# Nanobody substitutions against a bacterial iron-molybdenum cofactor biosynthesis domain

Target, a dinitrogenase iron-molybdenum cofactor biosynthesis domain-containing protein: MKIGLLCDALGYKLMGAENAGHVKIYTIEDGALHEEEVKRIGDTGKLDVLIGKTMSESVVNSVDADIYLLSGADWVIKALEGYVMGTENMKKYRR

Starting binder, a 121-residue nanobody (VHH): DVQLQESGGGSVQAGGSLTLSCTASGLTHNGYFLGWYRQAPGKERELIATIFPSGYLLYKDSVQGRFIITRDNTGDNTKSTVTLQMNRLKPEDTAVYYCNTLDSYTDEQTWGQGTRVTVSS

This is the structural model for those sequences.
């Protein structure tokens, strides 16, 4: 499973679509972190999930992924926990 | 304010073991992420192991089974000692290792000073 998070250039801060130039990508397989990468938006390849504080039509149209909003977190690792643990504070983006 | 004190780094031959320790003080609750990251020369800092506030453990797969993260909290949750037992070390494990805490309520993050680990082939 590939989980993408809109982020800063270093891949630490969770961002909204208006401010993000990059995506932090965690590849989780069998409960383990197989890979982590930071890629530019548009260079992510296929993602299963994309999470950001906000979204834009251009970002939504650039990926084939389930999309979630998490406005209450400033860090990608917190958003990762929220998704992996199934927290109810994530809002699914309706296309 | 959270303060971090790291120890345990050094040089070791491939196949050897090291234990990293990080004592976090000034904690105010039990809702912290506690983890270890590393940064090799010319590479980005990467997550090695973290303990989520829920108690769930996440490992990077290349260290799973070799590295063991554990925590030991004081009963009043003001201090936590986070330990990374590193076994069967490989030259590719050579990096500066950083202890990290993240307050899940306030989003405040604290980094350790960094602890150098060198693994010779």
């Amino acid at each position: 499973m590939k989980i993408g998070l809109l982020c800063d250039a270093l891949g630490y801060k969770l961002m909204g679509a208006e401010n993000a130039g990059h995506v932090k990508i965690y590849t989780i397989e069998d409960g383990a972190l197989h890979e982590e990468e930071v890629k530019r938006i548009g260079d992510t390849g296929k993602l299963d999930v994309l999470i950001g504080k906000t979204m834009s039509e251009s970002v939504v149209n650039s990926v084939d992924a389930d999309i979630y909003l998490l406005s209450g977190a400033d860090w990608v690792i917190k958003a990762l926990e929220g998704y992996v643990m199934g927290t109810e504070n994530m809002k699914k983006y309706r296309r | 304010d959270v303060q971090l004190q790291e120890s345990g780094g050094g040089s070791v031959q491939a196949g050897g073991s090291l234990t990293l320790s990080c004592t976090a003080s000034g904690l105010t609750h039990n809702g912290y992420f506690l983890g270890w990251y590393r940064q090799a020369p010319g590479k980005e800092r990467e997550l090695i192991a973290t303990i989520f506030p829920s108690g769930y453990l996440l490992y990077k797969d290349s260290v799973q089974g070799r590295f063991i993260i554990t925590r030991d909290n004081t009963g009043d949750n003001t201090k936590s000692t986070v330990t990374l037992q590193m076994n069967r070390l490989k030259p590719e494990d050579t990096a500066v290792y950083y202890c990290n805490t993240l307050d899940s309520y306030t989003d405040e993050q604290t980094w350790g000073q960094g602890t150098r680990v060198t693994v010779s082939s």

The starting binder covers two neighboring patches on the target: a helical face bearing I77, K78, E81 and M85, with loop residues D74 and W75 beside it, and a strand running from A32 to E36. Numbering is sequential along each chain and follows no antibody scheme.

All structures and binding outcomes here come from computer prediction, not experiment. Each candidate is made from and compared with the parent sequence, the best design up to that point.

## 1. L58Y and L102Y

Binder L58 in CDR2 rests against target A32 and L33, and L102 in CDR3 against target W75. Both become tyrosine.

Predicted engagement of the target wanes, and the parent is kept. The variant cannot be placed reliably, so its contacts are unknown. Either ring may be too bulky for a space that suits leucine.

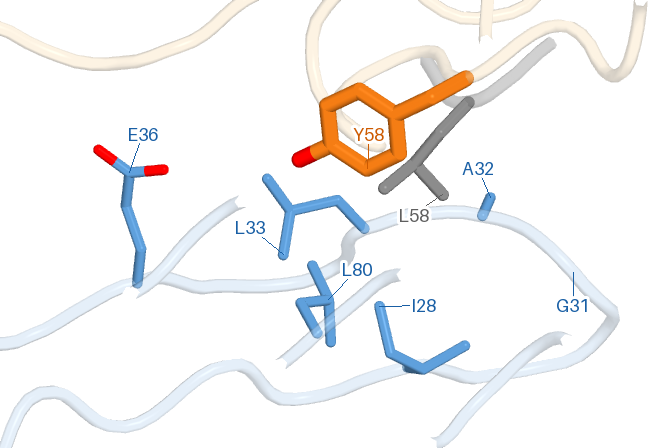
L58Y laid onto the parent's pose near target I28, A32 and L33, with the old side chain gray, the new one orange and target residues blue. In every panel, a dashed line is a polar contact in that particular model; the text counts only contacts that most of the models share.

## 2. S54P and D107L

Binder S54 in CDR2 only grazes target E81 and M85. D107 in CDR3 forms a salt bridge with target K78 and lies against D74 and W75, hydrogen bonding with their backbone despite sharing the charge of D74.

After S54P and D107L, the binder is predicted to hold the target far more loosely than the parent does. No dependable pose emerges. Leucine cannot form the salt bridge, and proline may distort CDR2.

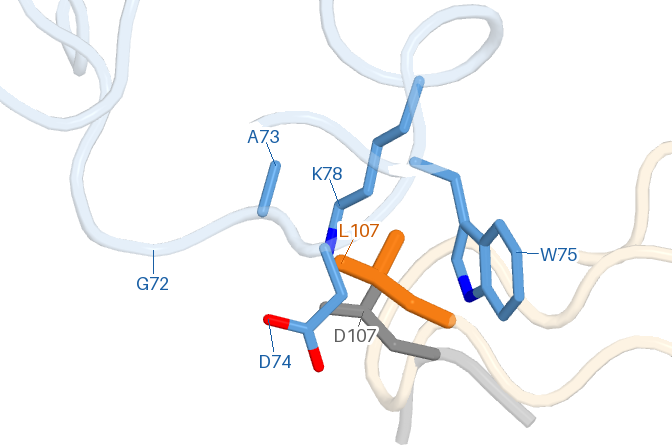
D107L laid onto the parent's pose near target D74, W75 and K78.

## 3. F52L and Y56V

Two CDR2 rings give way to smaller aliphatic side chains. Binder F52 lies on target E81 and M85, and Y56 on M85.

Modeling suggests that the binder loses much of its affinity. Its position is uncertain, but the shorter, branched side chains plausibly cover too little of the helix.

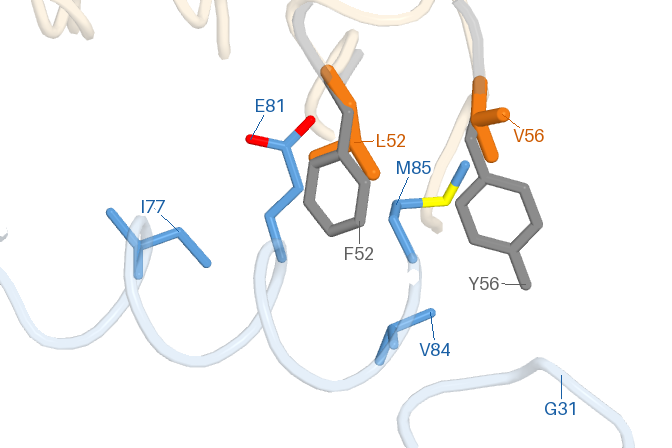
F52L and Y56V near target E81, V84 and M85.

## 4. L58Y and D107L

These substitutions replace binder L58, which touches target A32 and L33, and D107, which engages target D74, W75 and K78.

Predicted engagement falls sharply, with no trustworthy pose. Both candidates containing D107L fare very poorly, which suggests that the aspartate's polar contacts matter, although it is never changed alone.

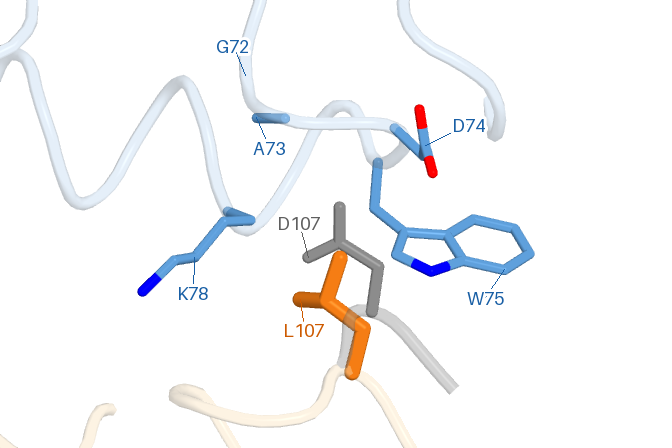
D107L near target D74, W75 and K78.

## 5. F52Y and S54A

Binder F52, lying on target E81 and M85, gains a hydroxyl. S54, at the fringe of the same residues, loses one.

The binder is expected to hold on more loosely than the parent does. Without a reliable pose, there are no contacts to explain why these modest changes are costly.

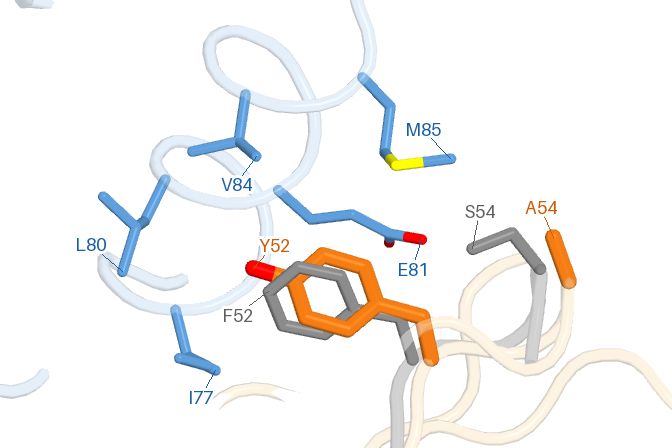
F52Y and S54A near target I77, E81 and M85.

## 6. F52Y and S104W

F52Y again alters the ring over target E81 and M85. S104W replaces a CDR3 serine that shares a backbone hydrogen bond with target K78.

Modeling suggests a loss of affinity, and the binding arrangement is unresolved. Tryptophan might crowd K78, but the F52Y shared with candidate 5 could equally be responsible.

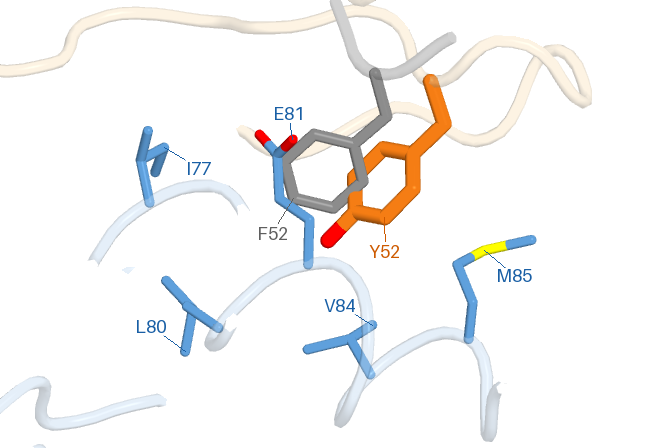
F52Y near target I77, E81 and M85.

## 7. S54N and L58Q

Two CDR2 positions receive amides: binder S54, which skims target E81 and M85, and L58, which sits against target A32 and L33.

Predicted engagement weakens greatly, and the variant has no convincing placement. Glutamine is probably a poor match for the nonpolar patch under position 58, though asparagine may contribute to the loss.

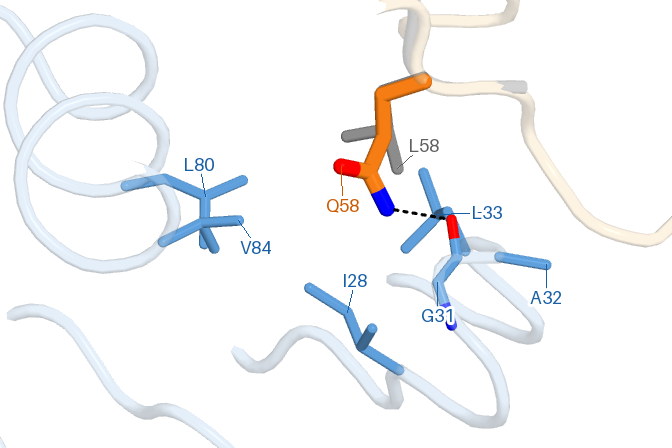
L58Q near target I28, A32 and L33.

## 8. F52A and S54Y

This pair moves aromatic bulk along CDR2. Binder F52 covers target E81 and M85, while S54 scarcely reaches them.

The predicted hold is much looser than the parent's, with no reliable pose. A ring at 54 apparently cannot make up for the side chain removed at 52, and may itself be an obstacle.

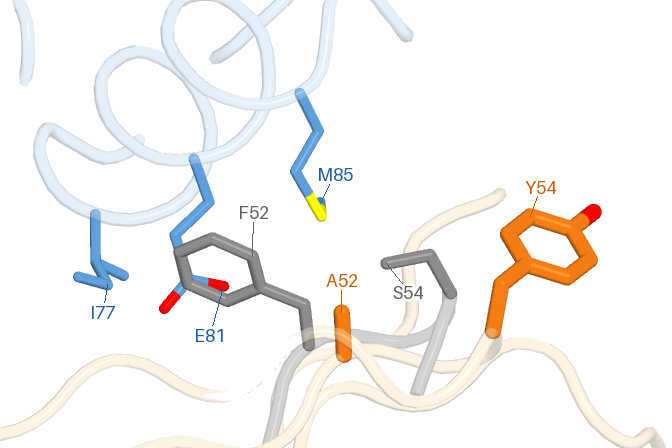
F52A and S54Y near target I77, E81 and M85.

## 9. S104D

Binder S104, with its backbone hydrogen bond to target K78, becomes aspartate.

Modeling suggests that the binder gains affinity, and this candidate becomes the parent. D104 keeps the hydrogen bond and adds a salt bridge to K78, while binder F52 picks up target V84. As the only substitution, S104D earns the credit. Pairing with the lysine probably outweighs repulsion from nearby target E81.

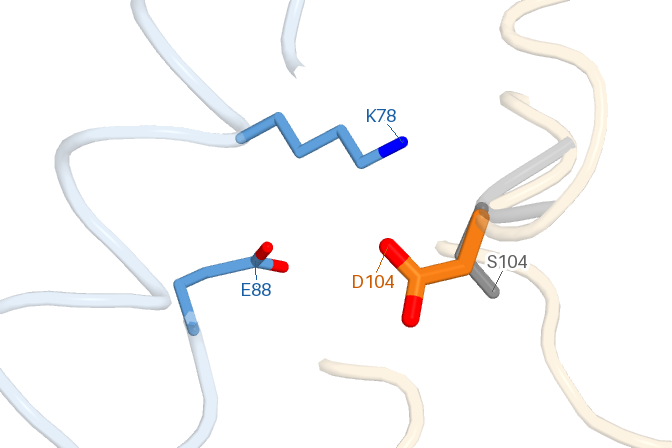
S104D near target K78 and E88.

## 10. P53H and Y56F

In the current parent's CDR2, P53 touches target E81, and Y56 lies on target V84 and M85.

Predicted engagement intensifies greatly, and both substitutions join S104D in the parent. F56 stays on V84 and M85, while H53 makes no lasting target contact. Binder F52 shifts from V84 and M85 to target I77, S54 gains a hydrogen bond to E81, and D104 settles against K78. An unfavorable approach between binder E46 and target E36 disappears.

Removing proline may let the loop reseat, and phenylalanine may better suit the nonpolar end of the helix. Their contributions cannot be separated.

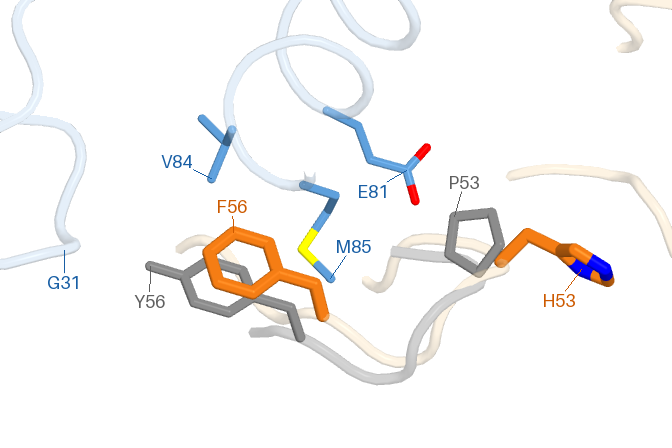
Y56F and P53H near target E81, V84 and M85.

## 11. F52M and S54G

Binder F52 now rests on target I77 and E81, and S54 hydrogen bonds to E81.

After F52M and S54G, the binder is predicted to hold on about as tightly as the parent, which is retained. M52 touches E81 but not I77, G54 only brushes E81, and binder D107 no longer leans on target D74. Neither the ring nor the serine's hydrogen bond seems essential here, perhaps because flexible methionine still reaches the helix.

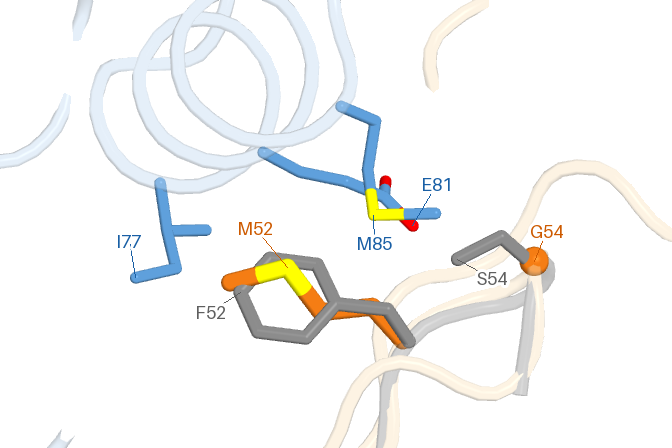
F52M and S54G near target I77, E81 and M85.

## 12. Y59W and E108Q

Binder Y59 in CDR2 forms a backbone-to-backbone hydrogen bond with target L33. E108 in CDR3 has only marginal contact with target W75.

Modeling suggests reduced affinity. W59 preserves the backbone bond, and Q108 has no persistent contact. Binder Y32 gains target K78 and E81, but L58 leaves target A32, D104 sits less closely on K78, and D107 loses a salt bridge to target K13. The cost may be indirect, arising from shifts in the loops.

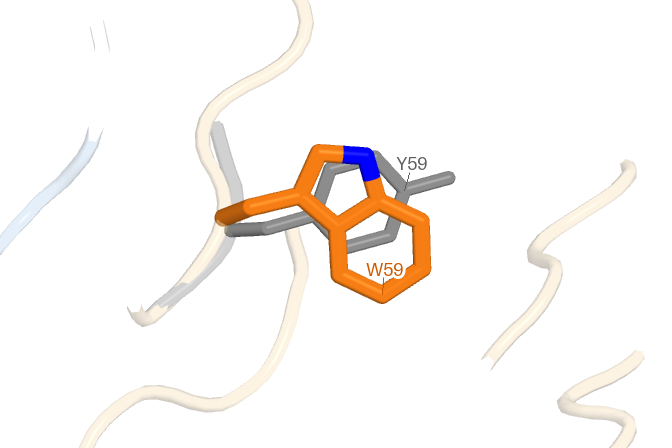
Y59W, with no target residue near enough to be drawn.

## 13. S54K and Q109W

Binder S54 hydrogen bonds to target E81, and Q109 in CDR3 lies against target W75.

Predicted engagement drops steeply. K54 rests on target M85 without pairing with E81, while W109 spreads across target Y12, W75 and I77. Binder D107 gains contact with W75 but loses its bridge to target K13. The contacts do not readily explain so large a loss, though either larger side chain could strain the fit.

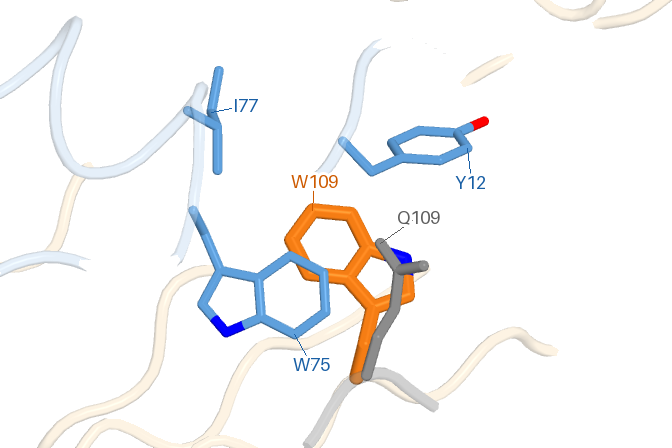
Q109W near target Y12, W75 and I77.

## 14. F33Y and L102I

In this parent, F33 in CDR1 only grazes target K78, and L102 in CDR3 rests on target W75.

The binder is predicted to hold on more tightly than the parent does, and both substitutions carry forward. Y33 meets target I77, I102 touches both W75 and K78, and binder D107 gains a backbone hydrogen bond with W75. D104 eases away from K78 while keeping its salt bridge, and the bridge from D107 to target K13 is lost. The pair probably improves the fit at the start of the helix, but neither can be credited alone.

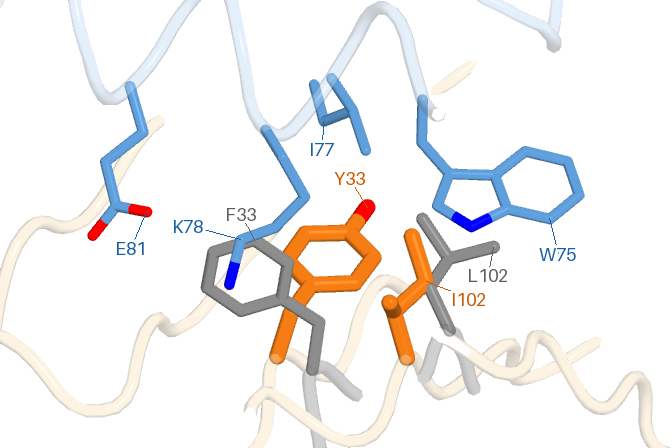
L102I and F33Y near target W75, I77, K78 and E81.

## 15. F52S and D104S

Binder F52 covers target I77 and E81, and D104 forms its salt bridge with target K78. Both become serine.

Modeling suggests a large loss of affinity. S52 hydrogen bonds to E81, and S104 has only a backbone hydrogen bond with K78. Binder Y33 moves from I77 to K78 and E81, I102 leaves K78, and K60 loses a hydrogen bond to the backbone of target H34. Undoing S104D likely explains part of the decline, and shrinking position 52 may add to it.

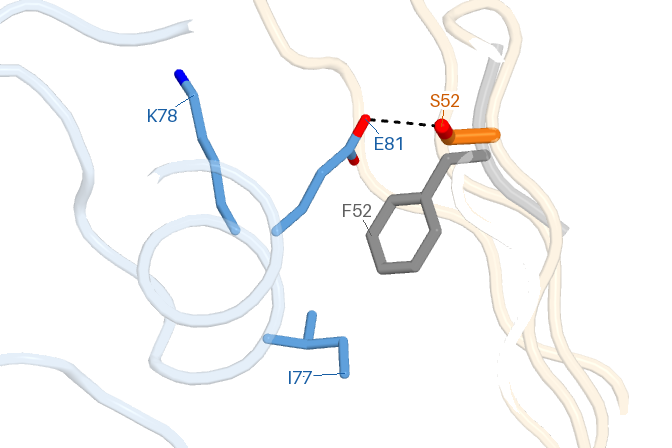
F52S near target I77, K78 and E81.

## 16. F52Y and L58W

Binder F52 contacts target I77 and E81, while L58 nestles against target I28, A32 and L33.

Predicted engagement wanes markedly. Y52 stays on E81 and hydrogen bonds to the backbone of I77. W58 keeps I28 and L33 and trades A32 for target L80. Tryptophan may be too large for this recess, but F52Y also appears only in weaker candidates, so the cause is unsettled.

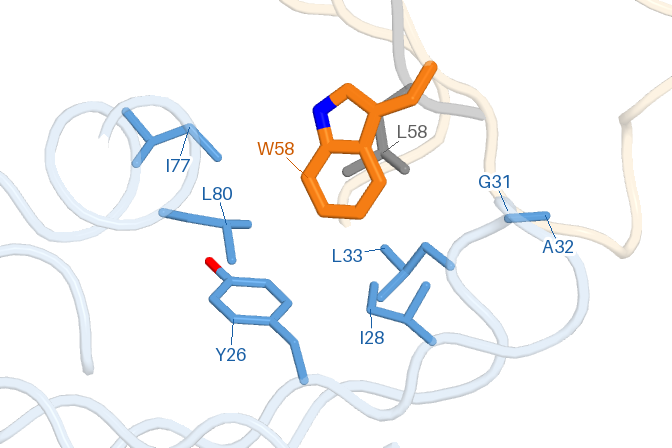
L58W near target I28, A32, L33 and L80.

## 17. F52R

Binder F52, lying on target I77 and E81, becomes arginine.

The predicted hold is about as tight as the parent's, and the parent is kept. R52 forms a salt bridge with E81, and binder Y33 gains contacts with target K78 and E81. Meanwhile, binder F56 leaves target V84, I102 leaves K78, and D107 loses its backbone hydrogen bond with target W75. The new charge pair appears to roughly offset what is given up.

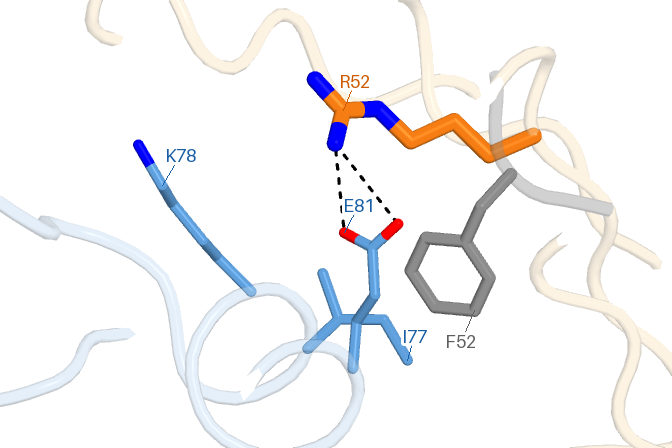
F52R near target I77, K78 and E81.

## The resulting design

Candidate 14 is the best overall, carrying F33Y, P53H, Y56F, L102I and S104D. Its predicted binding is far better than that of the starting design, and its interface is modeled with confidence.

Final sequence: DVQLQESGGGSVQAGGSLTLSCTASGLTHNGYYLGWYRQAPGKERELIATIFHSGFLLYKDSVQGRFIITRDNTGDNTKSTVTLQMNRLKPEDTAVYYCNTIDDYTDEQTWGQGTRVTVSS

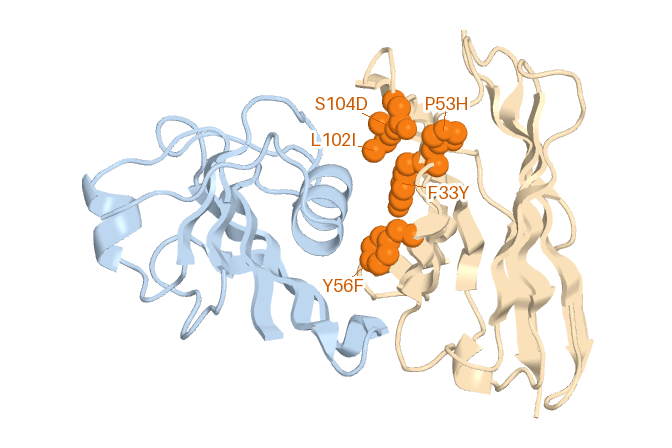
The whole final complex, with the target pale blue, the binder pale orange and side chains that differ from the start as orange spheres.

## What this target wants

The predictions favor acidic side chains in CDR3 near target K78. Binder D104 has the most direct support, and D107 appears worth keeping for its contacts with target D74 and W75. Binder I102 and Q109 cover W75, and framework W111 covers target Y12.

Along the helix, they favor Y33 against target I77 and F56 against V84 and M85, the latter together with H53. Position 52 seems to need enough reach to engage target E81: phenylalanine serves, as do arginine and, alongside G54, methionine. Position 54 does best with serine or glycine in the combinations tried.

At the strand, they favor leucine at binder 58 against target I28, A32 and L33. Binder L47, Y59, K60 and D61 secure this edge, largely through hydrogen bonds involving backbone atoms.

The predictions disfavor small residues, leucine or tyrosine at 52, proline or larger residues at 54, aromatic or polar replacements at 58, and leucine at 107. Added bulk at 59, 102, 104 and 109 also accompanies predicted losses. All of these cautions come from paired substitutions, so each is provisional.